Designing a minibinder against an HxlR-family regulator

The target is an HxlR-family transcriptional regulator from Microbacteriaceae, or possibly one domain of it.

Target sequence: MTITDASARRPATPADLSDTAAGFDACDAPPACDVENSEARIVRDLLSRVGDKWSLLVIRMLHEHAMRFTELHRSIDGISHRMLTQTLRNLERDGLVSRTSYPEIPPRVEYAATDLGRSLALPVLGLVEWASANHASITSARDAFDAARD

Starting binder, 73 residues: MSYAEVIVLFMLLAIEKIPDEEVRRELEKKAEKLYRKVKKSKDDDEAFREHGKEIAEIARLIKEEFKKQAEKQ

The mostly helical site combines hydrophobic target residues (L56, L57, A121, L122, V124, L125, V128) with charged and polar ones (R60, H63, E64, E129, S132). The binder meets it with helices 1 and 3. All structures and outcomes here are computed, and none is measured experimentally. Each variant is built on and compared with the reference, the best design so far. Mutations always refer to the binder.

1. What does E28R+I55L+F66H do? Result: Predicted binding is essentially unchanged, and the reference stays. Position 28, in helix 2, has no lasting contact. In helix 3, either residue at 55 only grazes target V128, and histidine rests on target L122 as phenylalanine does.

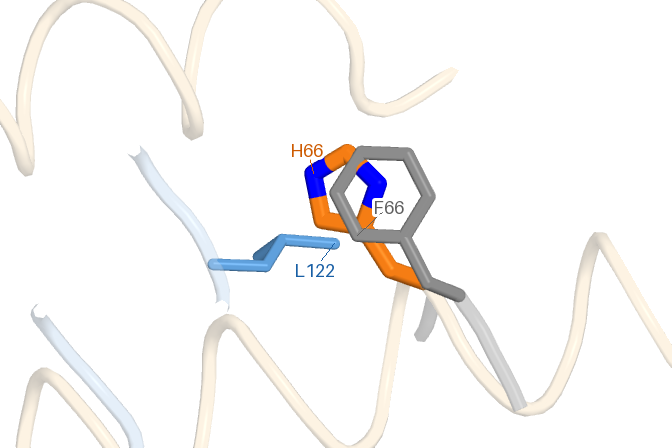
F66H beside target L122, with the old side chain gray, the new one orange and target residues blue. Throughout, dashed lines are the polar contacts of just the one model drawn; the text goes by what most predictions agree on, which may be fewer bonds.

2. How does M1S fare? Result: It is predicted to be harmless but no help, and is not kept. This terminal loop residue loses its contact with target L57, while its backbone hydrogen bond to target K53 survives.

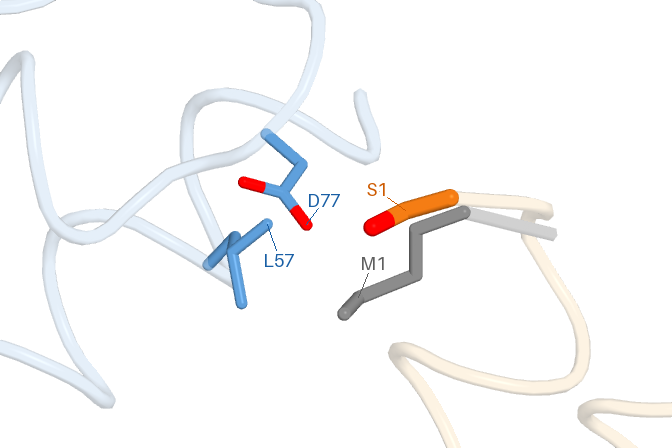
M1S with target L57 and D77.

3. What follows from reversing a charge in helix 1 with K17D? Result: The change is computed to be neutral, so the reference stands. Aspartate turns a like-charge pairing with target R118 into a salt bridge. The contacts do not explain why this brings no gain.

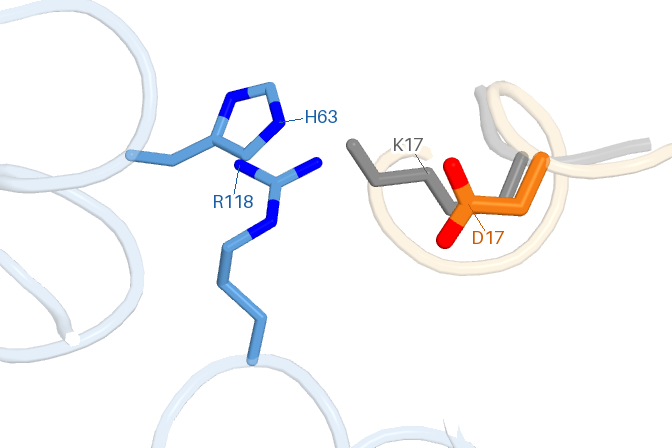
K17D with target H63 and R118.

4. What about M1P+A14M? Result: The modelled interface improves, and this variant becomes the reference. Proline keeps the backbone bond to target K53 and trades target L57 for W54. In helix 1, where alanine hardly reaches the target, methionine lies against target A121 and L122. Binder K17 also gains a salt bridge to target E64. Better hydrophobic coverage plausibly helps, though neither mutation is tested alone.

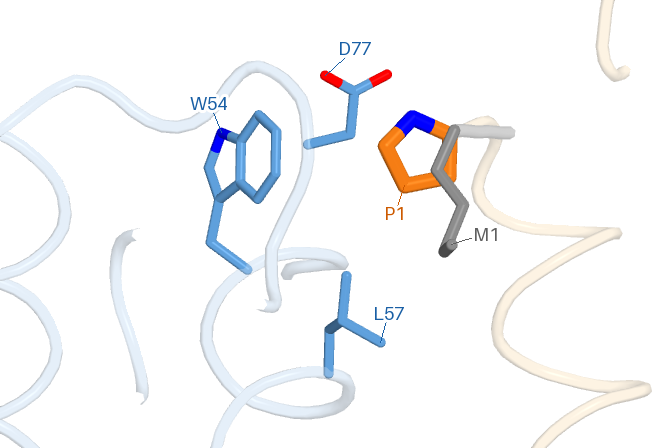
M1P with target W54, L57 and D77.

5. Does replacing two helix 3 arginines, R49Q+R60I, matter? Result: The pair is predicted to diminish binding and is dropped. Glutamine loses the arginine's contact with target H135. Isoleucine still touches target E129, but offers that acidic residue no complementary charge. Either change could be responsible.

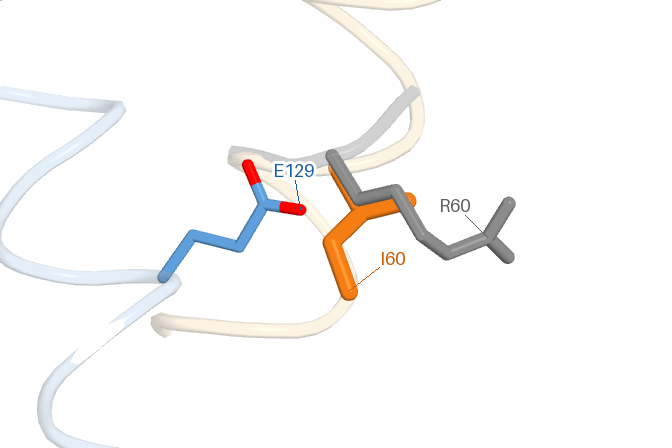
Binder R60I with target E129.

6. What is the effect of M14R+A56G? Result: This is a poorer predicted binder, and is set aside. Residue 14 leaves target A121 and L122 for L125, while binder I62 and F66 lose their hydrophobic contacts. Glycine in helix 3 gives up alanine's packing against target E129, S132 and A133. A charge on the hydrophobic patch is a likely cause, but is not isolated.

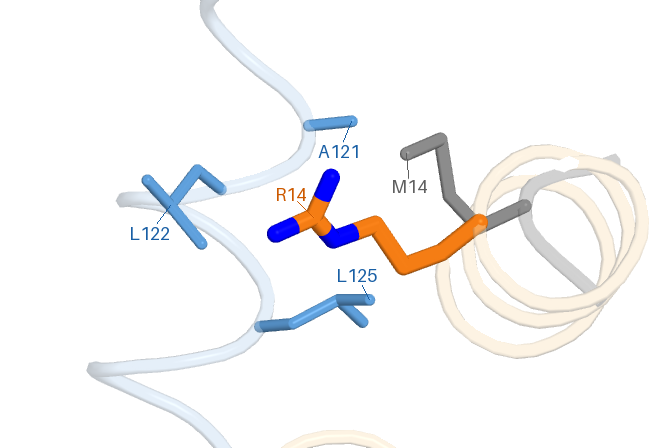
M14R with target A121, L122 and L125.

7. How does the design respond to K63I? Result: The mutation is computed to be favorable and enters the reference. This helix 3 residue gives up a salt bridge to target E129 and contact with target G126 to settle against target L125. Covering the leucine appears to be worth more than the ion pair, whose charges water can also satisfy.

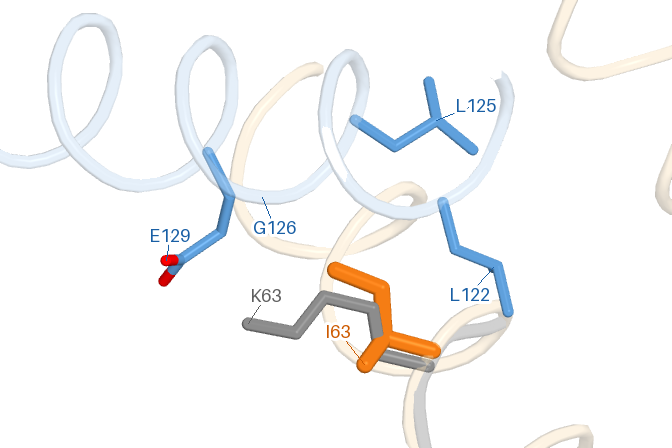
K63I with target L122, L125, G126 and E129.

8. Where does L13E+K17M+F66L lead? Result: The modelled interface deteriorates sharply, and the reference is retained. Glutamate in helix 1 still touches target R60 and H63, but puts a negative charge near target E64, just as K17M removes the salt bridge to that residue. Position 66 stays on target L122. The charge mismatch probably contributes.

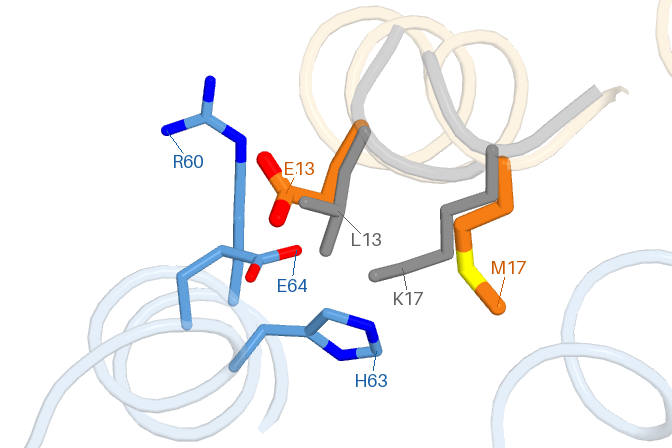
L13E+K17M with target R60, H63 and E64.

9. What happens with I7L+F10W+L13N, all in helix 1? Result: The combination is predicted to be very harmful and is discarded. Position 7 remains on target V128. Tryptophan adds contacts with target L120 and V124 and a hydrogen bond to the backbone of target L56. Asparagine keeps target R60 but loses H63 and E64. Lost packing at 13 or excess bulk at 10 may outweigh the additions.

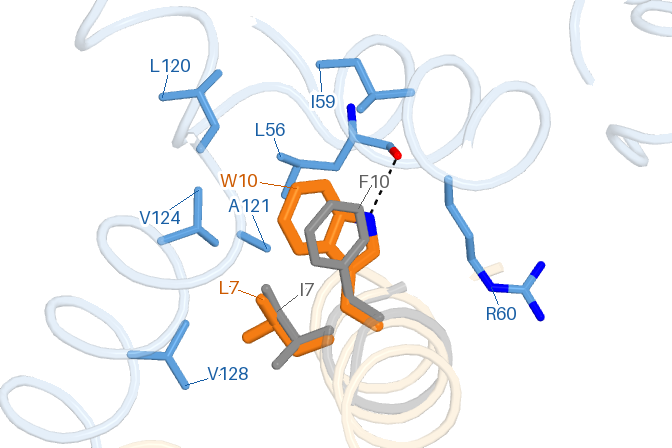
F10W+I7L with target L56, I59, R60, L120, A121, V124 and V128.

10. Does I62L+F66W change anything? Result: It is computed to be unfavorable and is not adopted. Both positions keep their partners, target L125 and L122 respectively, yet binder R49, I55 and A56 lose contacts with target H135, S132 and A133. The new shapes may shift how helix 3 sits.

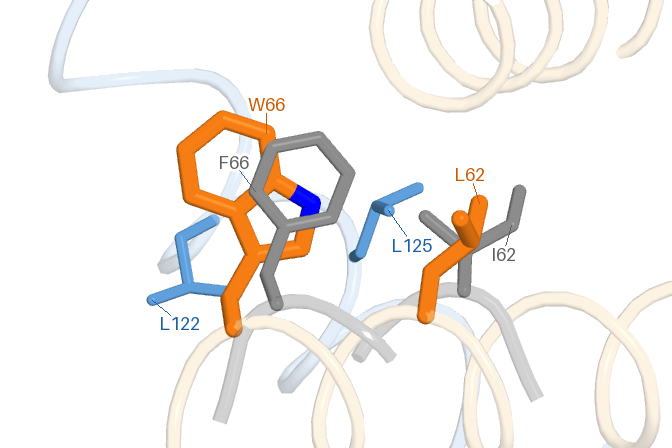
I62L+F66W with target L122 and L125.

11. How about L13I+I55T? Result: Predicted binding diminishes, so neither is kept. Isoleucine at 13 retains target R60 and H63 but misses E64, and threonine only skims target S132, against which binder I55 packs in the reference. Looser packing at either place could explain the loss.

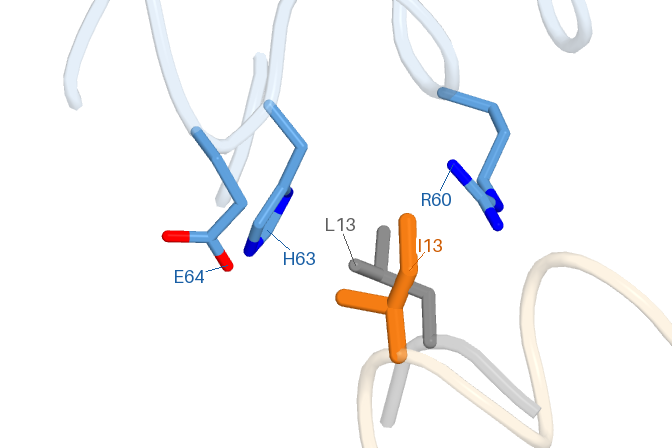
L13I with target R60, H63 and E64.

12. What does A56N do? Result: It gives a much poorer predicted binder and is rejected. Asparagine keeps target S132 but loses A133, and binder R49, I55 and A59 lose contacts too. The space here seems too tight for a larger, polar side chain.

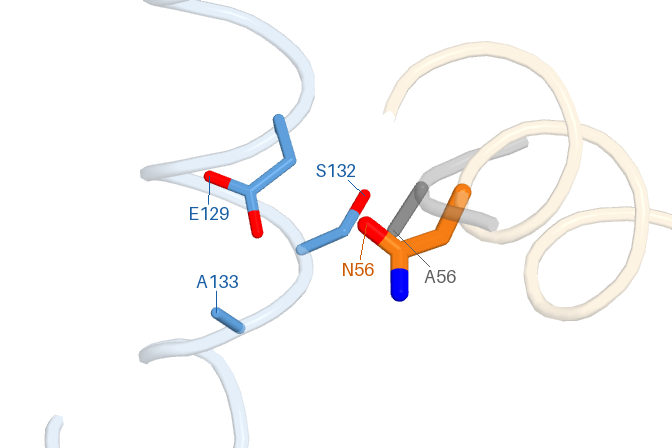
A56N with target E129, S132 and A133.

13. What comes of A56G+A59S? Result: The pair is predicted to boost binding and is carried forward. Glycine gives up alanine's packing against target S132 and A133, while serine keeps target E129 and adds L125. Binder G52 gains a backbone hydrogen bond to target S132, although binder R49 and I55 lose contacts. Glycine may let helix 3 sit closer, which would point to M14R as the problem in variant 6, but serine may share the credit.

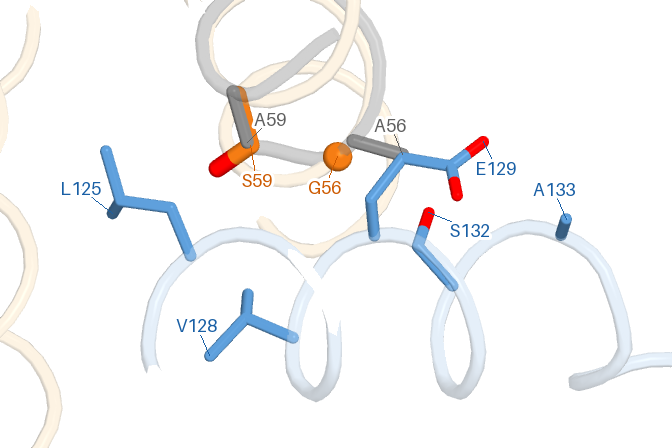
A56G+A59S with target L125, V128, E129, S132 and A133.

14. What if the aromatic ring moves along helix 1, with F10V+L13F? Result: Predicted binding holds about level, and the reference stays. Valine loses target L56 and R60 but finds L125. Phenylalanine at 13 exchanges target E64 for R118 and A121. The gains and losses may cancel.

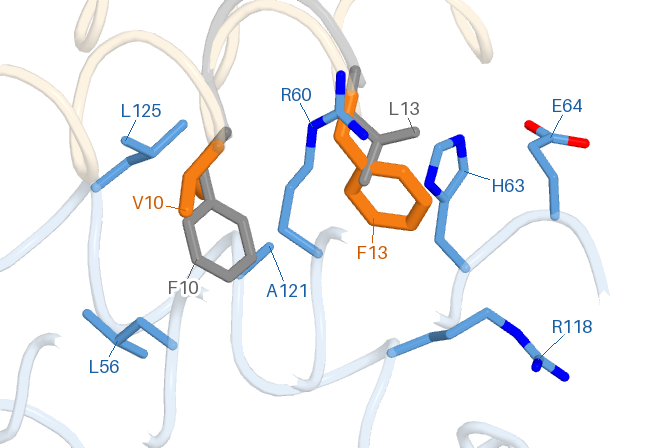
F10V+L13F with target L56, R60, H63, E64, R118, A121 and L125.

15. How does F10L+G52L+F66H compare? Result: The set is predicted to be helpful and becomes the reference. Leucine at 10 keeps target L56 and R60 and swaps A121 for V124. Leucine at 52 preserves the backbone bond and adds packing against target S132 and H135. Histidine stays on target L122, as in the neutral variant 1, so the leucines are the likelier contributors.

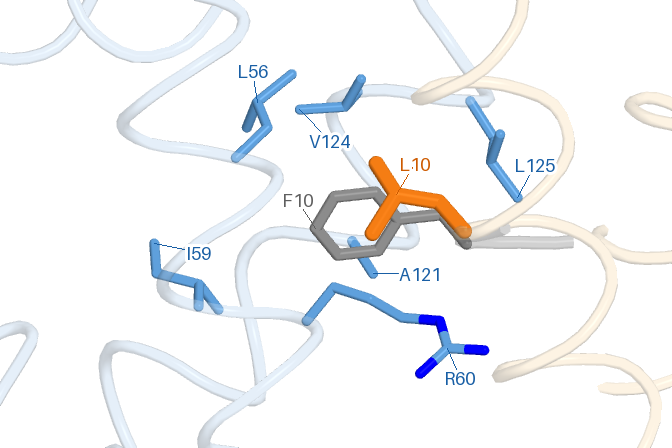
F10L with target L56, I59, R60, A121, V124 and L125.

16. What does E22K+G56A bring? Result: The modelled interface deteriorates, and both are dropped. Position 22, in helix 2, makes no stable contact either way. Alanine presses against target S132, while binder L52 loses its backbone bond to that serine and binder L10 loses target V124. Even a methyl group may be enough to prop the helix away.

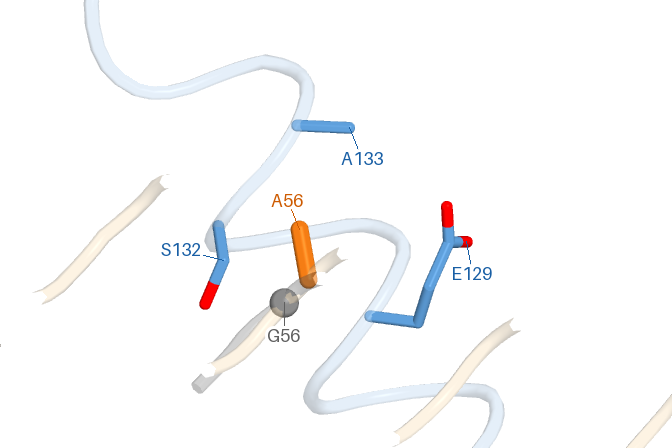
G56A with target E129, S132 and A133.

The best design is variant 15, which carries M1P+F10L+A14M+G52L+A56G+A59S+K63I+F66H. It is a far better predicted binder than the start, and its interface is modelled with confidence.

Final sequence: PSYAEVIVLLMLLMIEKIPDEEVRRELEKKAEKLYRKVKKSKDDDEAFREHLKEIGEISRLIIEEHKKQAEKQ

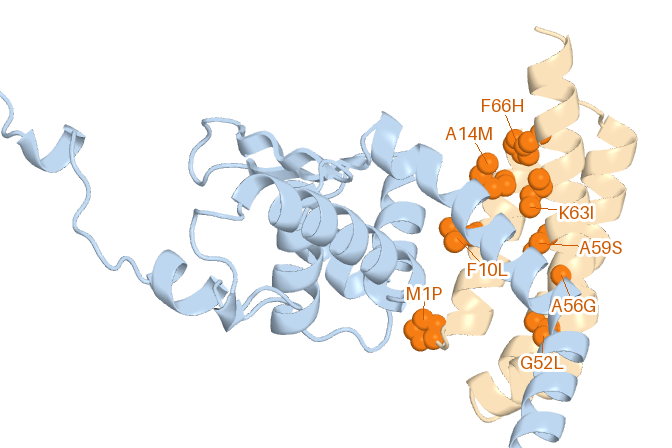
The final complex, with the target pale blue, the binder pale orange and side chains that differ from the start as orange spheres.

Overall, the predictions favor hydrophobic side chains over the target's nonpolar surface. Binder V6, I7 and L10 cover target L56, L57, V124 and V128, while binder M11, M14, I62 and I63 surround target L125. Binder P1, Y3 and L9 supply hydrogen bonds to target K53, V50 and R60. Near target H63 and E64, the favored pairing is leucine at 13 with lysine at 17. Along helix 3, it is leucine at 52, glycine at 56 and serine at 59, with phenylalanine or histidine tolerated at 66.

The clearest thing to avoid is a larger polar residue such as asparagine at 56. Combined mutations also argue, less directly, against arginine at 14, acidic or small polar residues at 13, tryptophan at 10 or 66, and removing binder R49 and R60 together.